# Shaping a minibinder for dynein axonemal light chain 1

This site on dynein axonemal light chain 1 poses a mixed chemical problem. Its strands offer backbone hydrogen bonds, while its side chains range from greasy leucines and isoleucines to small serines and charged groups. A binder must cover the nonpolar parts without stranding the polar ones away from water.

Target sequence: MDNNLALLINVEKLSLSTNMIERISGIGSLKYLRILSLSRNNIKTFSGLEAIGDHLEELWISYNLIEKIKGVSALKALKILYMGNNLVKDWAEFNRLQEIPNLQDLLFINNPICENMDVESWRVQVIKRLPALKKLDAIPIVYATYLLIYIFYRITQ

Starting binder, 74 residues: GKDINVAKVLKKALSAKKLPAKTVKGKEFNVFEYKDGDKFVYILSDSPDSSLASSFKVIKITNDPKDLDNYKEF

Predicted complex (target, then binder):
């Protein structure tokens, strides 16, 4: 292997934030990449990221133009997804996050889908759809709390 | 908006020029720059050497030099 290429393969954390990027390619040679930041770009889809999906653990993609969440099933190792301040507006697209098998920590604030919802209603809707999630919008999920809210709702109906 | 090939960007960054090191939140980083058209691209790296040719694990690449102070990503 070329010595310069060996240096590239060892990269574990890469930030390409604030670069006006629309599409990425050529990332598959970074076989040890665990953390990628694409924050504050012009990205509309997850296209190009499937090449590192077997080992990427953390993706920062907030402040982009994402409307469609497709192809994310390739992100098999992803545990942390920060995608606040994007353009996701319906539950059909949100539900595609169920295709990320190891997702534990989600930042989704300031997407159209959560406009005009109070915070607790938003959290209940997310927890129903992503029951393995451990943190939402920087706040840990305490499932015993949500069980008590559900029981209280049933008793008072 | 632009399309970017990450392998090509990193290859170009390997020839970047060294700038004075930068301390961010108590950790020292090596800083580099290279010219891309009429713009400068800035690189912050945890490489122990004075060049990017050494093995490293953390790279931040940005065309905004003020973004180098944003250590919260790393």
């Amino acid at each position: 292997m070329d010595n310069n290429l060996a240096l590239l393969i060892n990269v574990e954390k890469l930030s390409l934030s604030t670069n006006m990027i629309e599409r990425i390619s050529g990332i598959g040679s970074l076989k040890y990449l665990r953390i990628l930041s694409l924050s504050r770009n012009n990205i509309k889809t997850f296209s190009g990221l499937e090449a590192i999906g077997d080992h990427l653990e953390e993706l920062w993609i907030s402040y982009n133009l994402i409307e469609k969440i497709k192809g994310v099933s390739a992100l098999k190792a992803l545990k942390i997804l920060y995608m606040g301040n994007n353009l996701v507006k319906d539950w059909a697209e949100f539900n595609r996050l169920q295709e990320i098998p190891n997702l534990q920590d989600l930042l989704f604030i300031n997407n159209p889908i959560c406009e005009n919802m109070d915070v607790e209603s938003w959290r209940v809707q997310v927890i129903k759809r992503l029951p393995a999630l451990k943190k939402l919008d920087a706040i840990p999920i305490v499932y015993a709390t949500y069980l008590l809210i559900y029981i209280f709702y049933r008793i008072t109906q | 908006g632009k399309d970017i090939n990450v392998a090509k960007v990193l290859k170009k960054a390997l020839s970047a020029k060294k700038l004075p090191a930068k301390t961010v939140k108590g950790k020292e980083f090596n800083v580099f720059e290279y010219k891309d058209g009429d713009k400068f691209v800035y690189i912050l790296s945890d490489s122990p050497d004075s060049s990017l040719a050494s093995s490293f694990k953390v790279i931040k690449i940005t065309n905004d030099p003020k973004d180098l102070d944003n250590y919260k990503e790393f």

All structures and binding effects here are computed predictions, not experimental findings. Each variant is built on the best design so far, called the reference, and compared with it. Substitutions always refer to the binder.

## Variant 1: N63L

Binder loop residue N63 hydrogen-bonds through its backbone to target N19. Predicted binding with N63L holds. Leucine keeps that bond, which needs no particular side chain, and rests against N19 without evident benefit. The reference is unchanged.

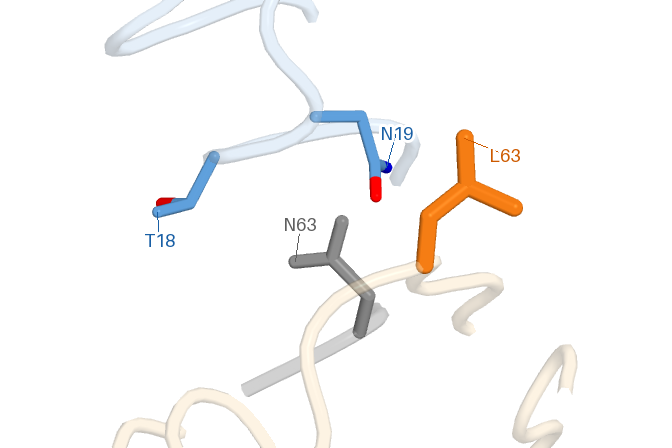
N63L beside target T18 and N19, with the old side chain gray, the new one orange and target residues blue. Only one of the repeated predictions is pictured each time, with dashes for its possible hydrogen bonds; the text follows the consensus of the predictions, so the two can differ.

## Variant 2: V6T

V6, in the binder's first helix, touches target I27 and shares a backbone hydrogen bond with S25. For this binder, V6T is predicted to be binding-neutral, and it is not kept. In a shifted pose, threonine meets target L16, I21 and I24, while binder K2 loses backbone bonds to target M20 and E22. Gains and losses may cancel.

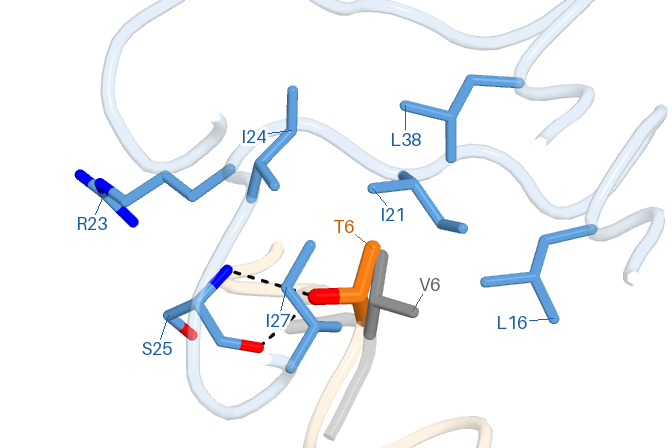
V6T near target L16, I21, I24 and S25, with the old binder overlaid on the new pose.

## Variant 3: G1H, V6N, I61Q

Binder G1 only grazes the target, whereas V6 and strand residue I61 lie against target I27 and L16, respectively. The predicted binding outlook is strongly negative, and the reference stays. No reliable pose emerges. Placing polar amides at two hydrophobic contacts is a plausible cause, though no substitution is isolated.

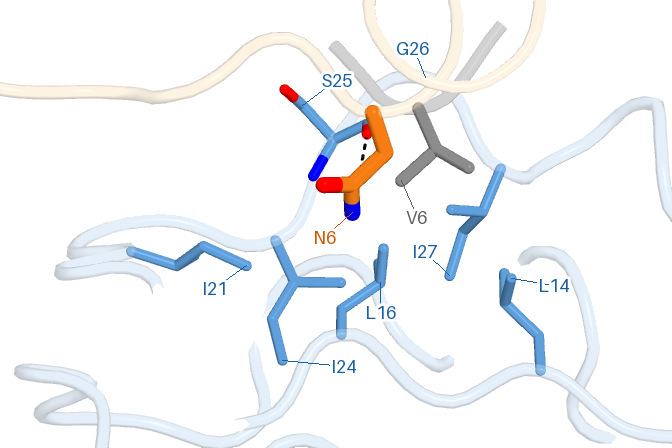
V6N among target L14, L16, I21, I24 and I27.

## Variant 4: A7E, E73D

Binder helix residue A7 bonds to the backbone of target G26, and loop residue E73 hydrogen-bonds to target S15 and S37. In the model, this variant looks like a better binder than the reference, and replaces it. E7 adds packing against G26, while the shorter D73 merely brushes target S17. The packing may help, but the contacts do not clearly explain the gain.

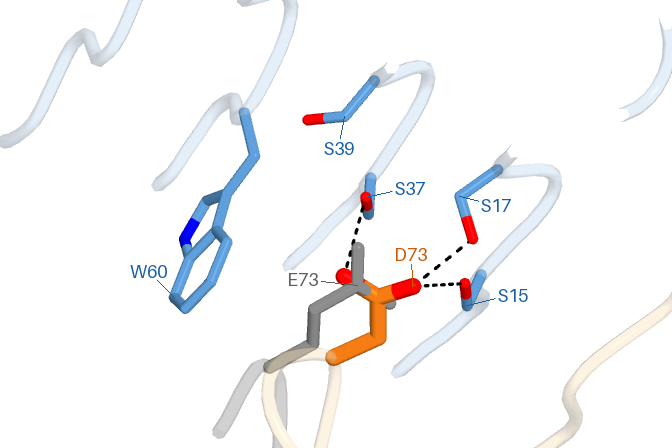
E73D near target S15, S17 and S37.

## Variant 5: E7I, L14P

Binder E7 contacts target G26, and binder L14, in the same helix, touches target N4 and L7. With both substitutions in place, the modelled binder appears to underperform the reference, which stays. Proline makes no stable target contact, the pose shifts, and binder I4 loses its backbone bonds to target R23 and S25. Proline may distort the helix, although I7 also loses the bond to G26.

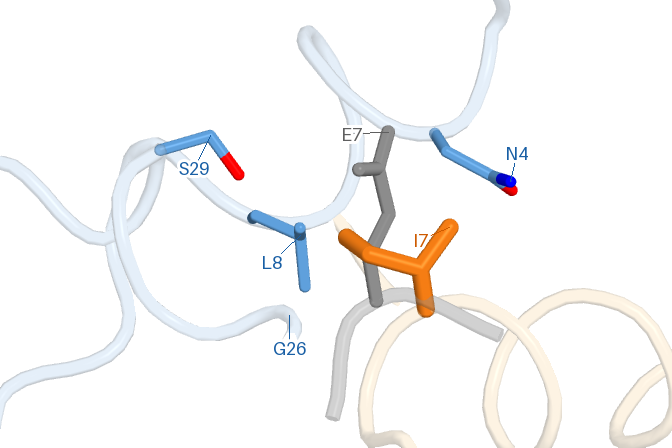
E7I near target N4, L8, G26 and S29.

## Variant 6: F56P, K60R, T62V

Binder loop residue F56 rests on target L7. On the following strand, K60 skims target S15 and S17, and T62 skims T18 and N19. The combined change seems to help predicted binding and is carried forward. P56 and binder L14 and L52 now touch target L8, R60 lies against S15, and V62 remains peripheral. Closer packing around L8 may contribute, but no single substitution can take the credit.

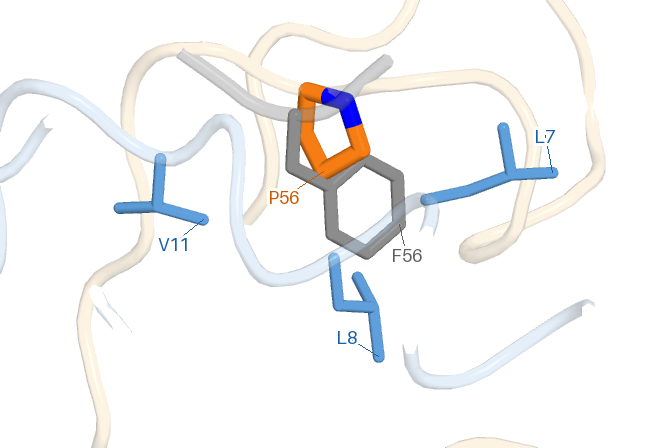
F56P beside target L7, L8 and V11.

## Variant 7: I61E, F74Y

Binder I61 sits against target L16, and the terminal F74 against target K13 and W60. Predicted binding with this pair worsens sharply, so neither is kept. E61 retains the backbone bonds and the L16 contact, while Y74 makes only glancing contacts. A carboxylate beside leucine probably pays heavily for shedding water, though the loosened ring could also matter.

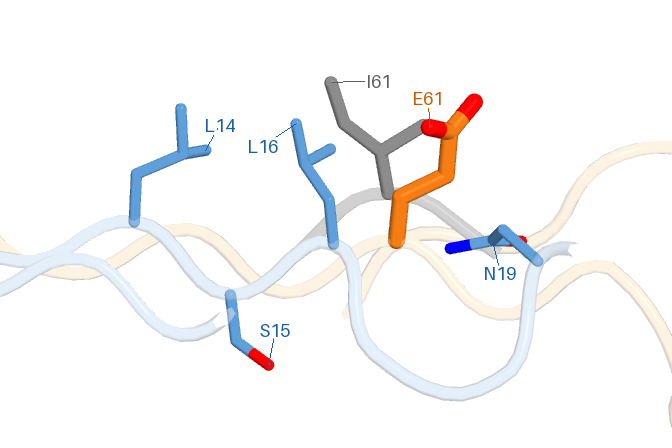
I61E beside target L14, S15, L16 and N19.

## Variant 8: I4V, S55E

I4, on the binder's first strand, touches target I21 and I24; loop residue S55 scarcely reaches target L7 and N10. For this binder, the pair is computed to be binding-neutral, leaving the reference in place. The smaller valine keeps the strand pairing but loses I24, while E55 gains contact with L7, perhaps in compensation.

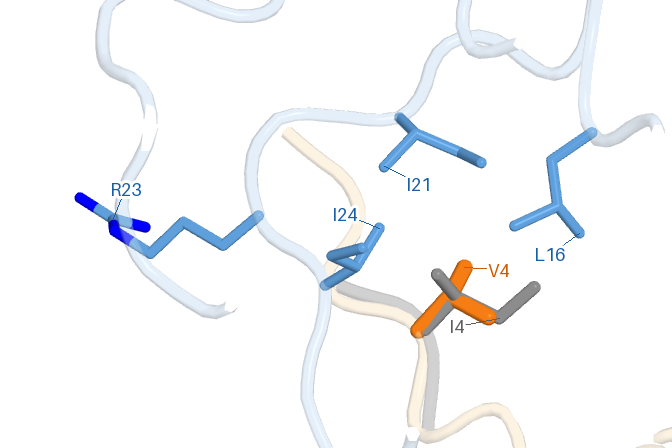
I4V near target I21, R23 and I24.

## Variant 9: D73N

In the current reference, binder D73 hydrogen-bonds to target S15 and S17. The predicted outlook for D73N is likely neutral, and aspartate stays. Asparagine bonds to S15 through its backbone and touches target S39, suggesting that negative charge is not essential here.

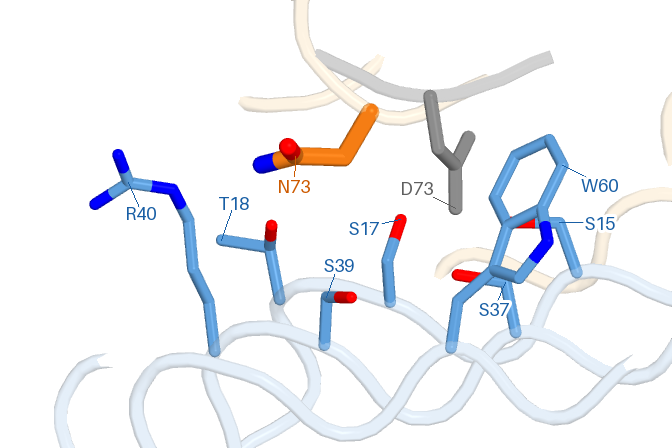
D73N near target S15, S17 and S39.

## Variant 10: P56R, V58K

Binder P56 touches target L8, and strand residue V58 lies along target K13. The modelled variant looks like a worse binder than the reference and is dropped. R56 leaves L8, while K58 brings its positive charge close to K13. Lost packing and repulsion are both plausible causes.

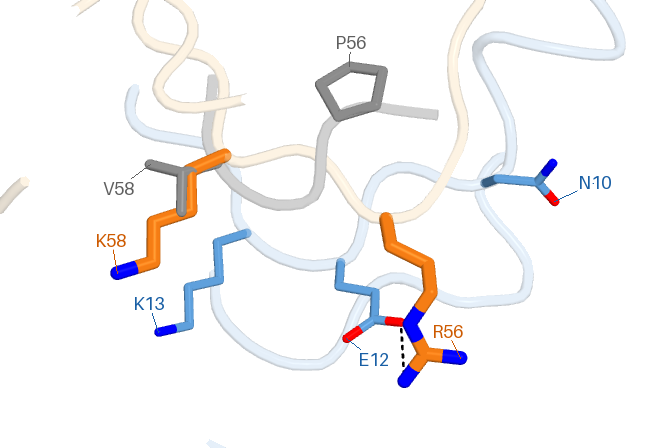
P56R and V58K near target N10, E12 and K13, with the old binder overlaid on the new pose.

## Variant 11: D3I

Binder strand residue D3 forms a salt bridge with target R23, despite sitting near the like-charged E22. With D3I in place, the binder is predicted to underperform the reference, so D3 stays. Isoleucine still touches R23 but cannot pair with its charge, and binder I4 and V6 lose contact with target I24. Aspartate may help seat this whole segment.

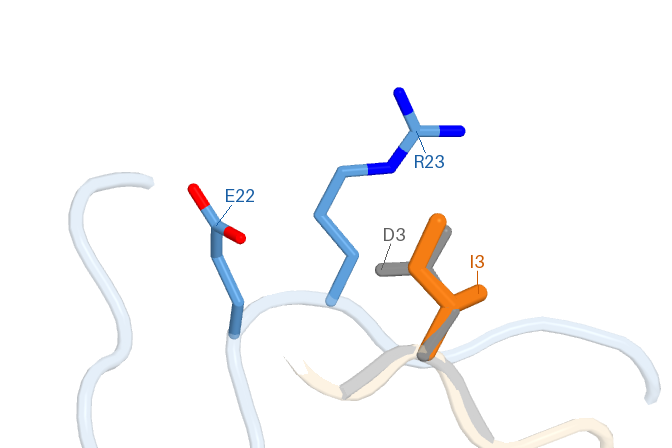
D3I beside target E22 and R23.

## Variant 12: F74Y

Binder F74, which contacts target K13 and W60, now changes alone. The change seems to do nothing to predicted binding and is not kept. Tyrosine still rests on W60, so its hydroxyl appears tolerable. This points to I61E as the main liability in variant 7.

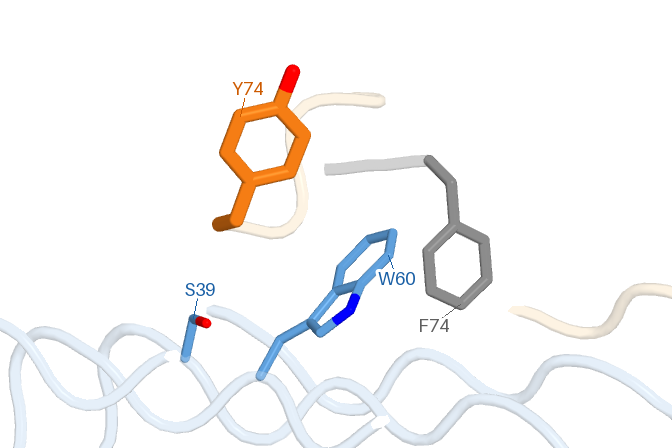
F74Y near target S39 and W60, with the old binder overlaid on the new pose.

## Variant 13: N63T

Binder N63 now touches target N19 and hydrogen-bonds to it through both backbone and side chain. Predicted binding with N63T improves, giving a new reference. Threonine preserves these interactions, and binder D67 gains contact with target T18. A branched side chain may steady the loop while still hydrogen-bonding, which leucine's side chain cannot do.

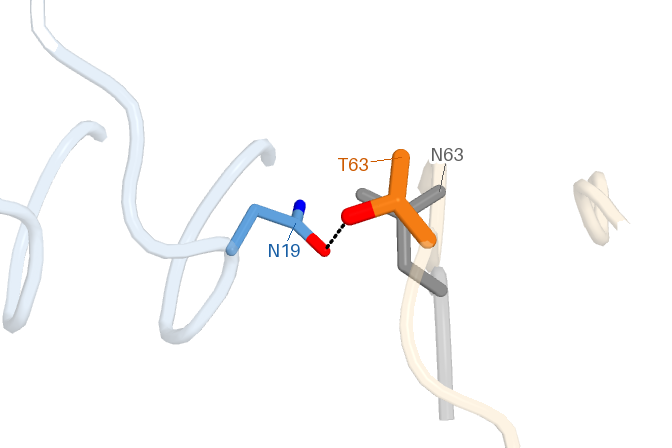
N63T beside target N19.

## Variant 14: E7A, R60F, D73F

In this reference, binder E7 touches target G26, R60 hydrogen-bonds to target S17, and D73 forms a salt bridge with target R40. For this binder, the trio is expected to hinder binding, and it is discarded. A7 keeps the G26 contacts, and F60 and F73 lie against target S15 and W60, respectively. The rings apparently fail to repay the lost hydrogen bond and salt bridge.

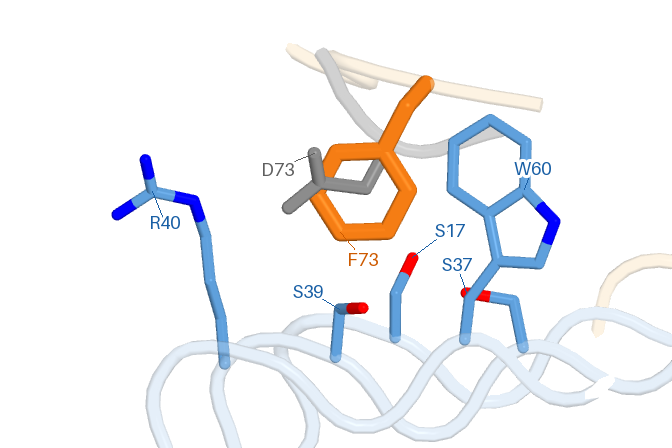
D73F near target S17, R40 and W60.

## Variant 15: E7A, R60K, D73E

The same binder residues, facing target G26, S17 and R40, change again, with charge preserved at 60 and 73. The computed binding outlook is likely negative, so the reference stands. E73 hydrogen-bonds to target S15, S17 and S37 but gives up the R40 bridge, and K60 lacks arginine's bond to S17. Shape may matter beyond charge, although E7A, shared with variant 14, could explain both losses.

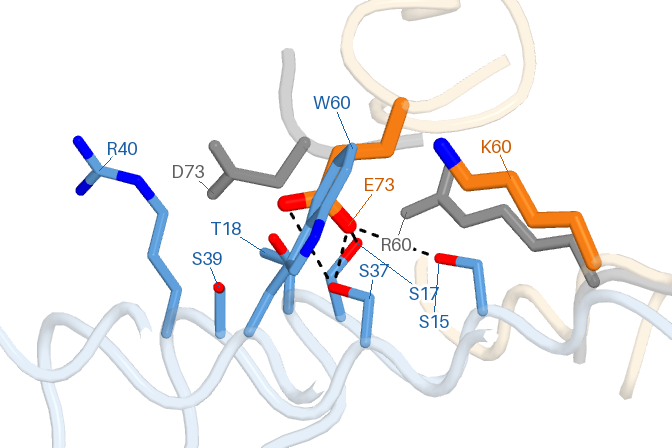
D73E and R60K near target S15, S17, S37 and R40.

## Variant 16: E28K

E28, on the binder's third strand, has no persistent contact with the target. The E28K variant looks like a better binder than the reference in the model and is adopted. Lysine makes no lasting contact either, though binder K72 now touches target R40 and D73 bonds to target S15 and S37. Any effect is presumably indirect, and the contacts do not establish its cause.

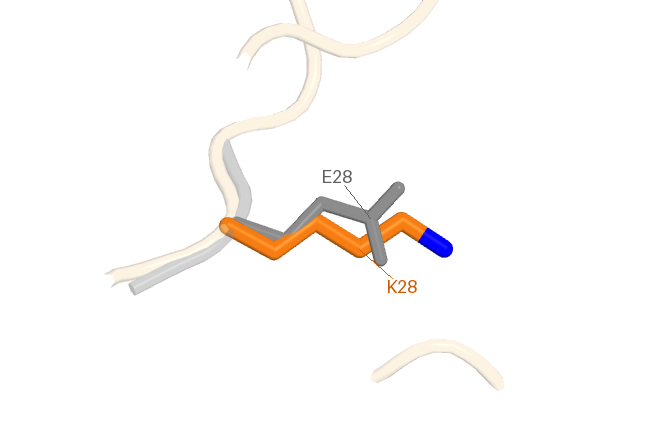
E28K, with no target residue close enough to be drawn.

## What this target favors

Variant 16 is the best design overall and is predicted to bind far better than the start. It carries A7E, E28K, F56P, K60R, T62V, N63T and E73D.

Final binder: GKDINVEKVLKKALSAKKLPAKTVKGKKFNVFEYKDGDKFVYILSDSPDSSLASSPKVIRIVTDPKDLDNYKDF

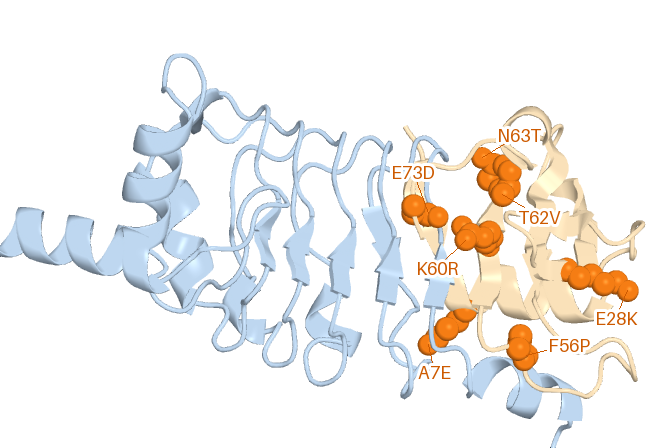
The final complex, with the target pale blue, the binder pale orange and side chains that differ from the start as orange spheres.

The predictions favor two stretches of backbone pairing: binder residues 2 to 7 along target E22 to G26, and binder residues 57 to 61 along target E12 to S15. Aliphatic side chains at binder positions 4, 6, 59 and 61 cover the neighboring hydrophobic surface, and either phenylalanine or tyrosine at 74 meets target W60.

Around this core, the favored binder has aspartate at 3 near target R23, threonine at 63 against target N19, and a short polar residue at 73 among the target's serines. Binder K28 is favored away from the interface, while E7, P56 and R60 are supported only in combination with other substitutions.

The predictions argue against polar or charged replacements for binder I61 and against isoleucine at 3. More tentatively, they also disfavor proline in the first helix, positive charge facing target K13, and aromatic rings in place of the polar side chains at 60 and 73.